# Side-chain replacements in a minibinder for a MerR-family regulator

The binder covers a surface made of helices and neighbouring loops on a MerR-family DNA-binding transcriptional regulator from Gammaproteobacteria. The surface mixes hydrophobic side chains with glutamines and an acidic loop residue. The 64-residue binder has two helices, and the first supplies most of the contacts. All structures and outcomes here are model predictions, not laboratory measurements.

Target sequence, possibly one domain of the protein: MLIGELARRTGASPKAIRLYEARKLLPRVPRKGAYRVYGEEHVQQIQVIRQAQVLGFTLTELGSALKADQVEPDWETLLQQLDRKKTAIRNTIRQLEQLELQVDRIGADIRLCLAESANTSQALCEGVARTHMENMPNGHP

Starting binder: DRRRRLRTAGYNLLYALFSFLIAIQRAVEARLNGSPNVEEAERAVERAREEFERAFEDFRRERQ

Predicted starting complex, target first:
Amino acid sequence: MLIGELARRTGASPKAIRLYEARKLLPRVPRKGAYRVYGEEHVQQIQVIRQAQVLGFTLTELGSALKADQVEPDWETLLQQLDRKKTAIRNTIRQLEQLELQVDRIGADIRLCLAESANTSQALCEGVARTHMENMPNGHP
Amino acid sequence: DRRRRLRTAGYNLLYALFSFLIAIQRAVEARLNGSPNVEEAERAVERAREEFERAFEDFRRERQ
């Protein structure tokens, strides 16, 4: 198939396909006269590359793992890259846990402020709002 | 030939692995956002898991 059909089948632009080829991410492309002729192995490889990019892999990372001149991907390199992604995910989970705690603290302070506002001055409610706006996450003394 | 089959099985396995991970990511996003399609997204995870297991069996067979 020519590059136009390959682009339609994979959803990759012709520019992206040429970039993958330049980065040596694709199997060798035979020619028929002046034209590159792509096969099913190029469809398969591009589909893998695009999914990996959806997962946040860079072309540099894929170049280390997807050695197109070899029969198999470098499974050990891929597993190491997945472990780094797992570590990054764990760190994001920790950050979200801290955000959840801040939401709980803000909510508790607002509920207390509303209950006190029924029976107390508005100065306490104003202090709560100022604290949360000036220091999120809450670190204000 | 055997080399071509092994290459195809290896990249099929990698495609199935990434499809499974993408399906999980979408199901997590649907659940976090309270999306009405959470059940469909979770069924897609199960389908992707089954496809990954088949691709893994094919890959193991070709390496023997």
């Amino acid at each position: 198939m020519l590059i136009g059909e390959l682009a339609r089948r994979t959803g990759a632009s012709p520019k992206a396909i040429r970039l993958y080829e330049a980065r040596k991410l694709l199997p060798r492309v035979p020619r028929k006269g002046a034209y590159r002729v792509y096969g099913e192995e190029h469809v398969q490889q591009i589909q893998v590359i695009r999914q990996a990019q959806v997962l946040g892999f860079t072309l540099t990372e894929l170049g280390s793992a997807l050695k197109a001149d070899q029969v198999e991907p470098d499974w050990e390199t891929l597993l190491q890259q997945l472990d780094r992604k797992k570590t990054a995910i764990r760190n994001t989970i920790r950050q979200l846990e801290q955000l959840e705690l801040q939401v709980d603290r803000i909510g508790a302070d607002i509920r207390l402020c509303l209950a006190e506002s029924a029976n107390t001055s508005q100065a306490l409610c104003e202090g709560v709002a100022r604290t949360h706006m000036e220091n999120m996450p809450n670190g204000h003394p | 030939d055997r080399r071509r089959r092994l290459r195809t099985a290896g990249y099929n396995l990698l495609y199935a692995l990434f499809s499974f991970l993408i399906a999980i990511q979408r199901a997590v996003e649907a659940r976090l956002n309270g999306s009405p399609n959470v059940e469909e997204a979770e069924r897609a995870v199960e389908r992707a898991r089954e496809e990954f297991e088949r691709a893994f069996e094919d890959f193991r067979r070709e390496r023997q």

Each trial applies replacements to the reference, the best design so far, and is judged against it. Replaced residues always belong to the binder.

## Trial 1: Q25->E/R63->F

Q25->E/R63->F ranks far lower, and the reference stands. Binder Q25, on the first helix, only grazes target L55, while R63, on the second, forms a salt bridge with target E72. The variant cannot be placed on the target with confidence. Putting a charge beside a leucine and removing an ion pair could each be costly, and the trial does not separate them.

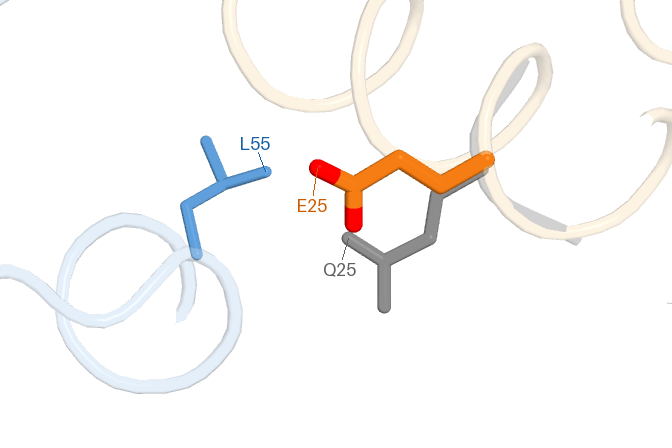
Q25->E beside target L55, with the variant laid onto the earlier pose; in close-ups the old side chain is gray, the new one orange and target residues blue. The close-ups each come from a single predicted structure, whose polar contacts are dashed; only those that persist from model to model count as bonds in the text.

## Trial 2: Y11->N

With Y11->N the modelled interface deteriorates, so the tyrosine stays. From the first helix, Y11 lies against target Q44, Q45, V48 and P73 and hydrogen-bonds to Q45. Asparagine only brushes Q44, Q45 and V48, probably because it is too short to fill the space.

Binder R7 and N12 also lose hydrogen bonds to target Q45 and Q44, and binder L14 loses target L78. New packing of binder F59 and R63 against target E72 does not make up the difference.

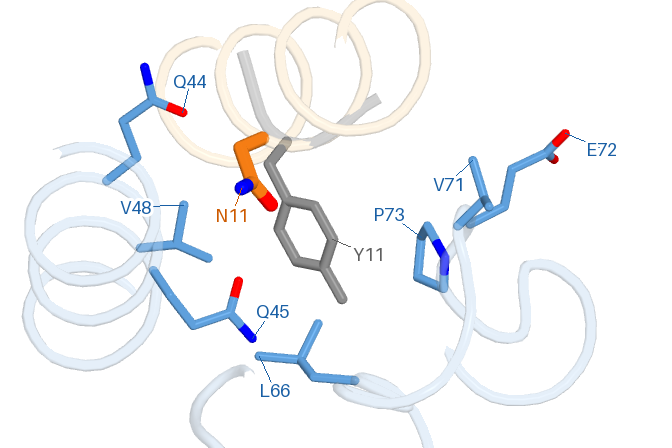
Y11->N among target Q44, Q45, V48 and P73.

## Trial 3: F18->R

F18->R is predicted to bind far worse and is dropped. Midway along the first helix, F18 sits in a mostly hydrophobic pocket of target V48, Q51, A52, L55 and F57. Arginine leaves the binding mode uncertain. A likely reason is that burying its charge costs hydration, and these residues offer no opposite charge in return.

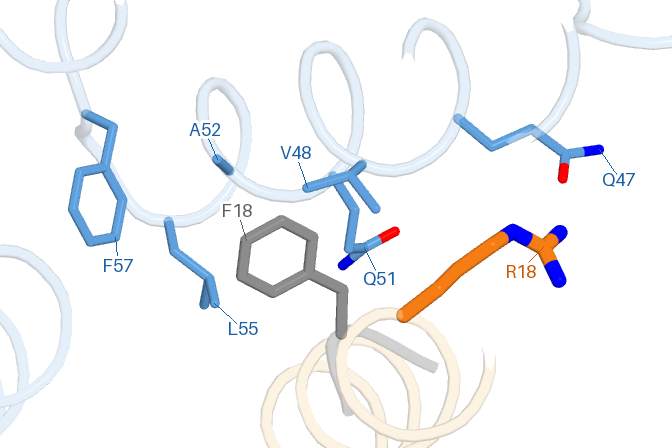
F18->R with target V48, Q51, A52, L55 and F57.

## Trial 4: L6->I/T8->F

L6->I/T8->F ranks about level with the reference, which is retained. Early in the first helix, isoleucine keeps the contact L6 makes with target V71 but loses E72. F8 preserves the backbone hydrogen bond from position 8 to target Q44 and adds packing there, while binder N12 loses its own bond to Q44. These gains and losses may cancel, or may simply matter little.

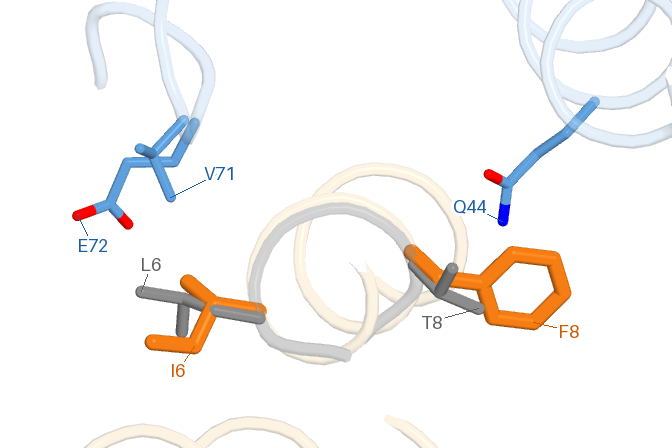
L6->I/T8->F near target Q44, V71 and E72.

## Trial 5: Y11->K/R63->E

Y11->K/R63->E is far inferior by the score and is discarded. No reliable complex emerges. Lysine removes the ring that spans target Q44, Q45, V48 and P73, and glutamate puts a negative charge where R63 paired with target E72. Lost packing and charge repulsion are both plausible causes.

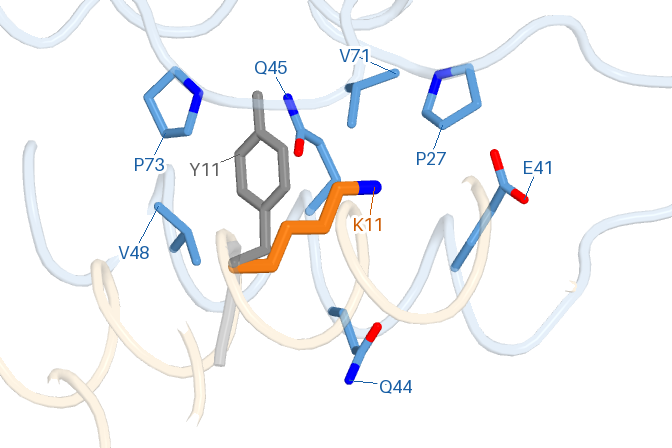
Y11->K near target Q44, Q45, V48 and P73.

## Trial 6: L21->I/F59->G

The modelled interface deteriorates sharply with L21->I/F59->G, and neither replacement is kept. On the first helix, I21 rests against target L55 as leucine does. On the second, G59 gives up the contact between F59 and target W75. Glycine also tends to destabilize helices, which makes it the likelier cause, although it is not tested alone.

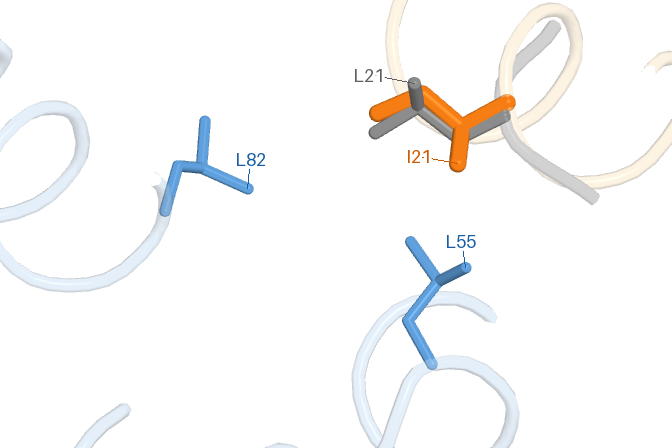
L21->I with target L55 and L82.

## Trial 7: Y15->F

Y15->F leaves the ranking essentially unchanged, and the reference keeps its tyrosine. Either ring, projecting from the first helix, lies against target Q47, V48 and Q51. The hydroxyl therefore seems to add little at this position.

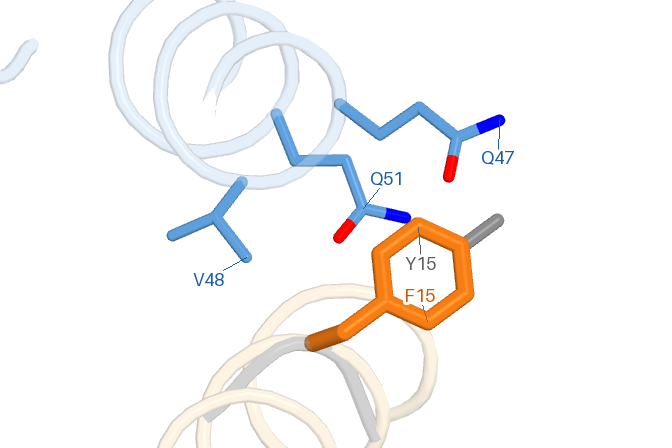
Y15->F against target Q47, V48 and Q51.

## Trial 8: L6->K/L13->F

L6->K/L13->F is predicted to bind about as well as the reference and is not adopted. Lysine gives up the leucine's contact with target V71 but stays against E72 and forms a salt bridge with it. Further along the first helix, F13 meets target W75 just as L13 does. An ion pair near the edge of an interface competes with water, which may explain why this one brings no evident gain.

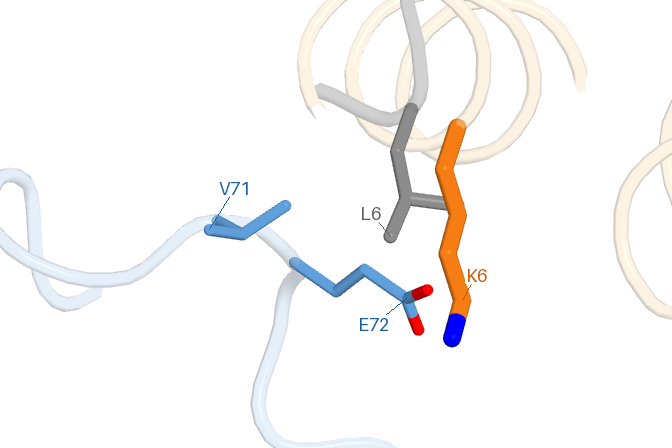
L6->K beside target V71 and E72.

## Trial 9: I22->V/G34->N

I22->V/G34->N ranks higher and becomes the reference. On the first helix, the smaller valine retains the isoleucine's packing against target V54 and L55 but no longer reaches Q51. Position 34, in the binder's loop, has no lasting target contact as either glycine or asparagine. The contacts do not explain the gain, and it cannot be assigned to one replacement.

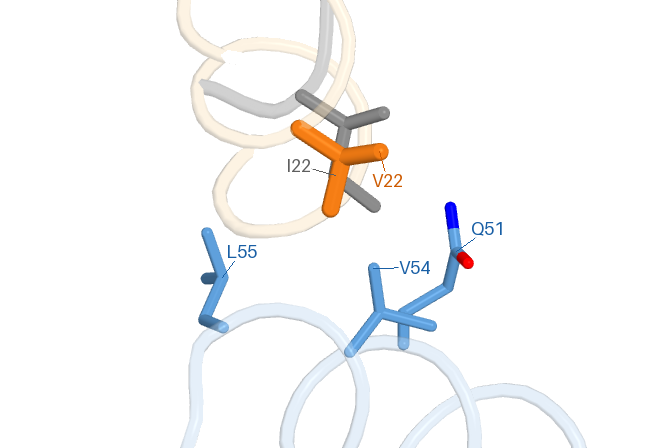
I22->V near target Q51, V54 and L55.

## Trial 10: F18->Y

F18->Y ranks far lower, so phenylalanine remains. The only addition is a hydroxyl, yet the model no longer settles on a dependable pose. In the pocket of target V48, Q51, A52, L55 and F57, that group may be crowded or buried without a hydrogen-bond partner. A hydroxyl that makes little difference at binder position 15 is costly here.

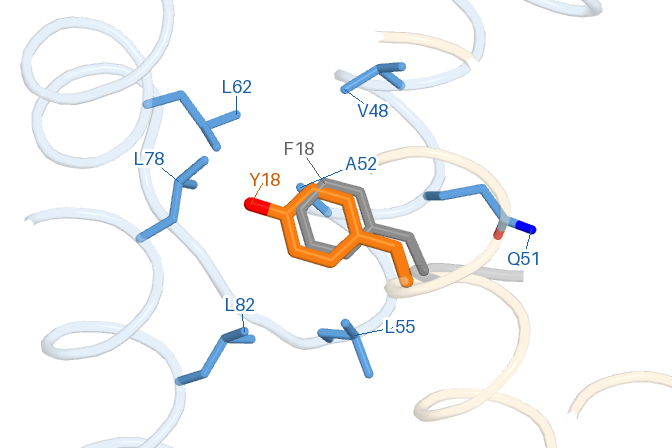
F18->Y among target V48, Q51, A52, L55, L62, L78 and L82.

## Trial 11: F18->W

F18->W is inferior by the score, though less severely than tyrosine, and is set aside. Tryptophan keeps all the phenylalanine's partners and also reaches target L78 and L82, while binder R7 gains packing against target V71. The wider contact does not translate into a better result. The pocket may accept the larger, mostly nonpolar ring only with some strain.

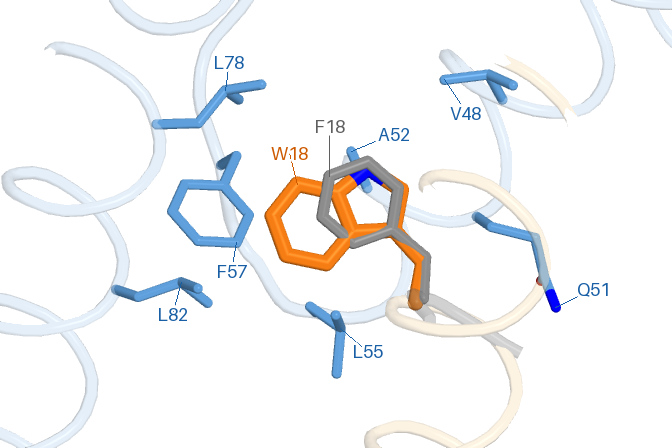
F18->W with target V48, A52, L55, F57, L78 and L82.

## Trial 12: R3->K/R26->Q

R3->K/R26->Q makes no appreciable difference to the ranking, and the reference holds. At the start of the first helix, lysine leans on target V71 as arginine does. Toward the other end, glutamine loses the faint contact between R26 and target V54. Binder R7 again picks up V71. Both replaced positions appear peripheral, with little need for arginine in particular.

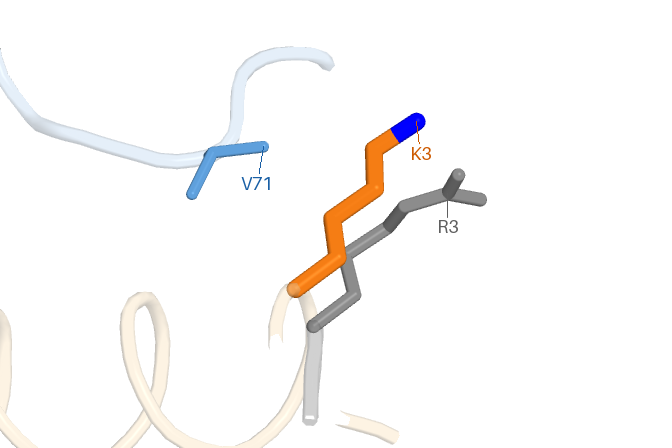
R3->K beside target V71.

## Trial 13: Y15->L/F59->Y

The modelled interface improves with Y15->L/F59->Y, and both replacements enter the reference. L15 keeps the tyrosine's packing against target Q47 and V48, though not Q51. On the second helix, where F59 simply rests on target W75, Y59 hydrogen-bonds to W75 and E72 and packs against E72. Binder R7 and Y11 gain contacts with target V71 and E72, respectively.

The new hydrogen bonds are an attractive explanation, since this hydroxyl has polar partners within reach. The leucine may contribute too, as the replacements are only tested together.

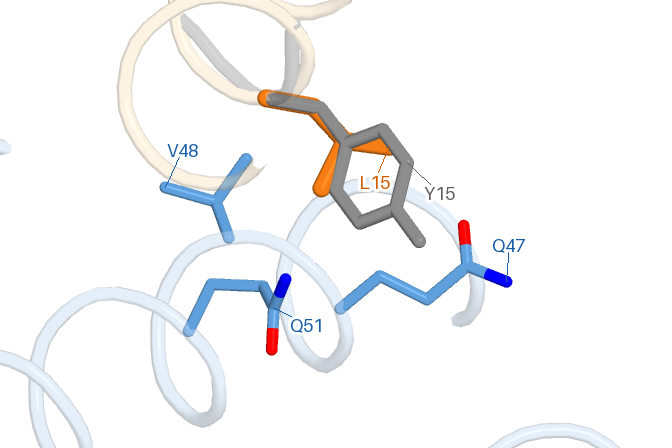
Y15->L against target Q47, V48 and Q51.

## Trial 14: F56->L

F56->L is on a par with the reference by the score and is not carried forward. Neither side chain at this second-helix position makes sustained contact with the target. Exchanging one hydrophobic residue for another away from the interface appears to be tolerated.

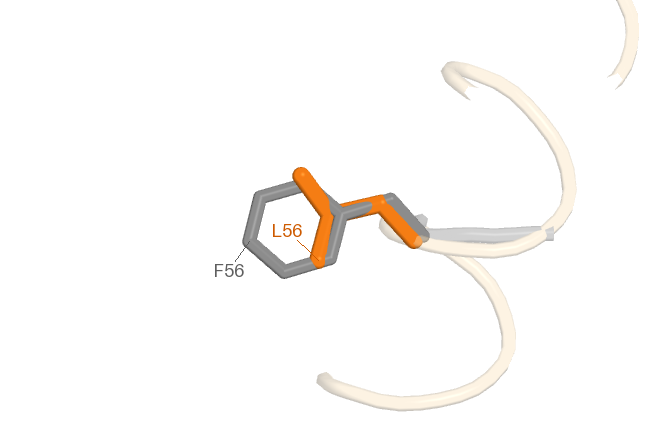
F56->L, with no target residue close enough to be drawn.

## Trial 15: L17->I/F18->N

L17->I/F18->N is predicted to bind far worse, and the reference is unchanged. The variant has no trustworthy placement on the target. Binder L17 only skims target L82, whereas F18 fills the pocket around target V48, A52, L55 and F57. A small polar amide would fill that space poorly, in keeping with the earlier losses at position 18, but an effect of the isoleucine cannot be excluded.

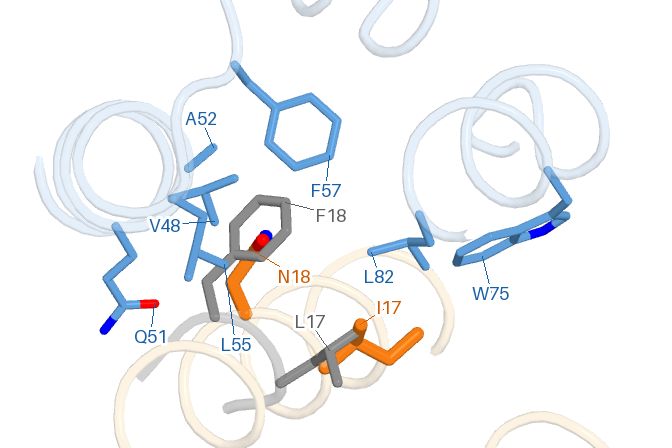
L17->I/F18->N near target V48, A52, L55, F57 and L82.

## Trial 16: Y11->H/L15->E

Y11->H/L15->E ranks far lower and is not retained. In the reference, Y11 lies against target Q44, Q45, E72 and P73, and L15 covers target Q47 and V48. The variant's docking is uncertain. Histidine offers a smaller, more polar ring, and glutamate brings a charge next to a valine, so either could weaken this stretch of packing.

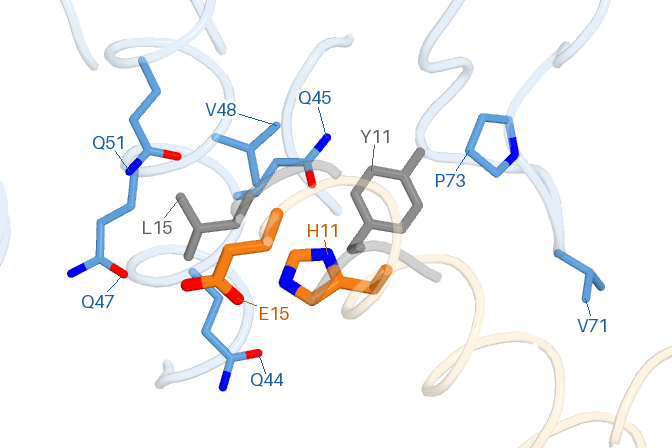
Y11->H/L15->E near target Q44, Q45, Q47, V48 and P73.

## Trial 17: G10->A

G10->A is superior by the score and gives a new reference. Glycine, within the first helix, makes only glancing contact with target P73 and W75. Alanine packs against target E72, and binder R7 gains a hydrogen bond to target Q45. The methyl group may both fill a small gap and steady the helix, since alanine favors helical structure much more than glycine does.

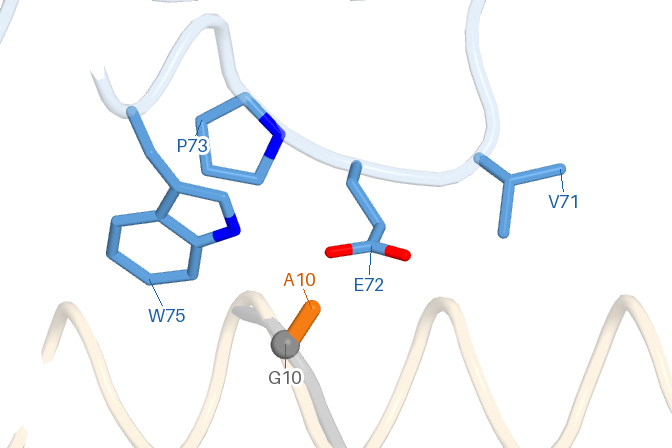
G10->A near target V71, E72, P73 and W75.

## Trial 18: R7->L/L17->R

With R7->L/L17->R the modelled interface deteriorates severely, and the reference stays. Binder R7 hydrogen-bonds to target Q45 and the backbone of A68 while lying against V71, and a leucine side chain cannot make those bonds. Arginine at position 17 introduces a charge near target L82. No confident arrangement of the complex results, so the separate effects remain unresolved.

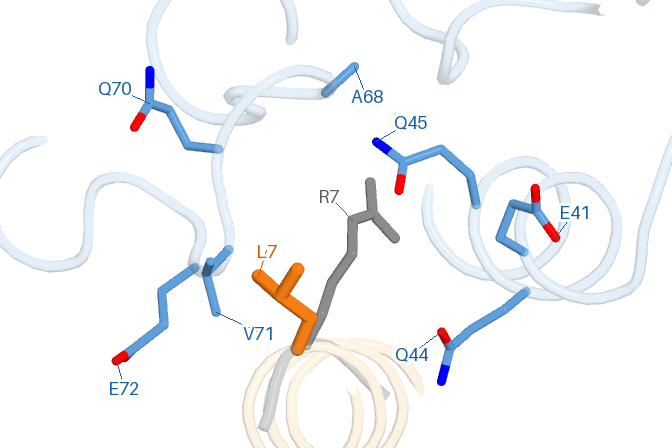
R7->L near target Q45, A68 and V71, with the variant laid onto the earlier pose.

## The resulting design

The best design is the one from trial 17, carrying G10->A/Y15->L/I22->V/G34->N/F59->Y. It ranks far higher than the starting binder, and its interface is predicted with confidence.

Final binder: DRRRRLRTAAYNLLLALFSFLVAIQRAVEARLNNSPNVEEAERAVERAREEFERAFEDYRRERQ

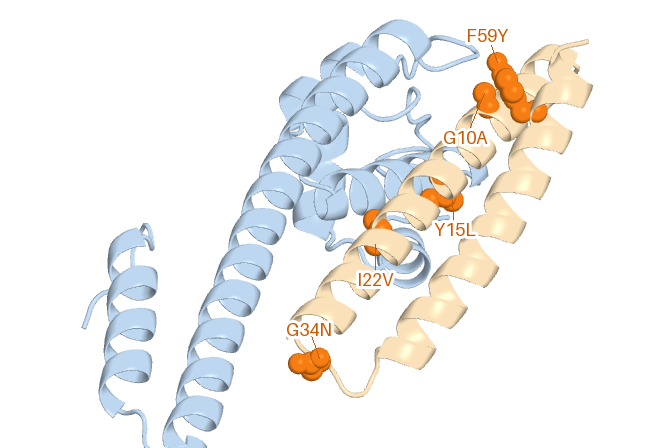
The final complex, with the target pale blue, the binder pale orange and side chains that differ from the start as orange spheres.

## What this target asks of a binder

The predictions favor phenylalanine at binder position 18, in the pocket of target V48, Q51, A52, L55 and F57. Arginine, tyrosine and tryptophan each rank lower there. They also favor tyrosine at position 11, which in the final model spans target Q44, Q45, E72 and P73 and hydrogen-bonds to the backbone of K67.

Around these anchors, the modelled interface uses hydrophobic side chains: binder L13 and L14 against target W75, L15 against V48, and L21 and V22 against L55. Alanine is preferred to glycine at position 10. Binder positions 3, 6, 8 and 26 accept the replacements tried.

Polar groups appear most useful where they have partners: binder R7 with target Q45 and A68, S19 with Q51, Y59 with E72 and W75, and R63 with E72. Support for R7, Y59 and R63 comes from paired replacements, and S19 is untested.

The predictions argue against charge, a hydroxyl or extra bulk at position 18, and against shrinking position 11. More tentatively, they disfavor glycine at 59, glutamate at 15 or 63, and the loss of either R7 or R63. Added contacts alone do not ensure a higher rank.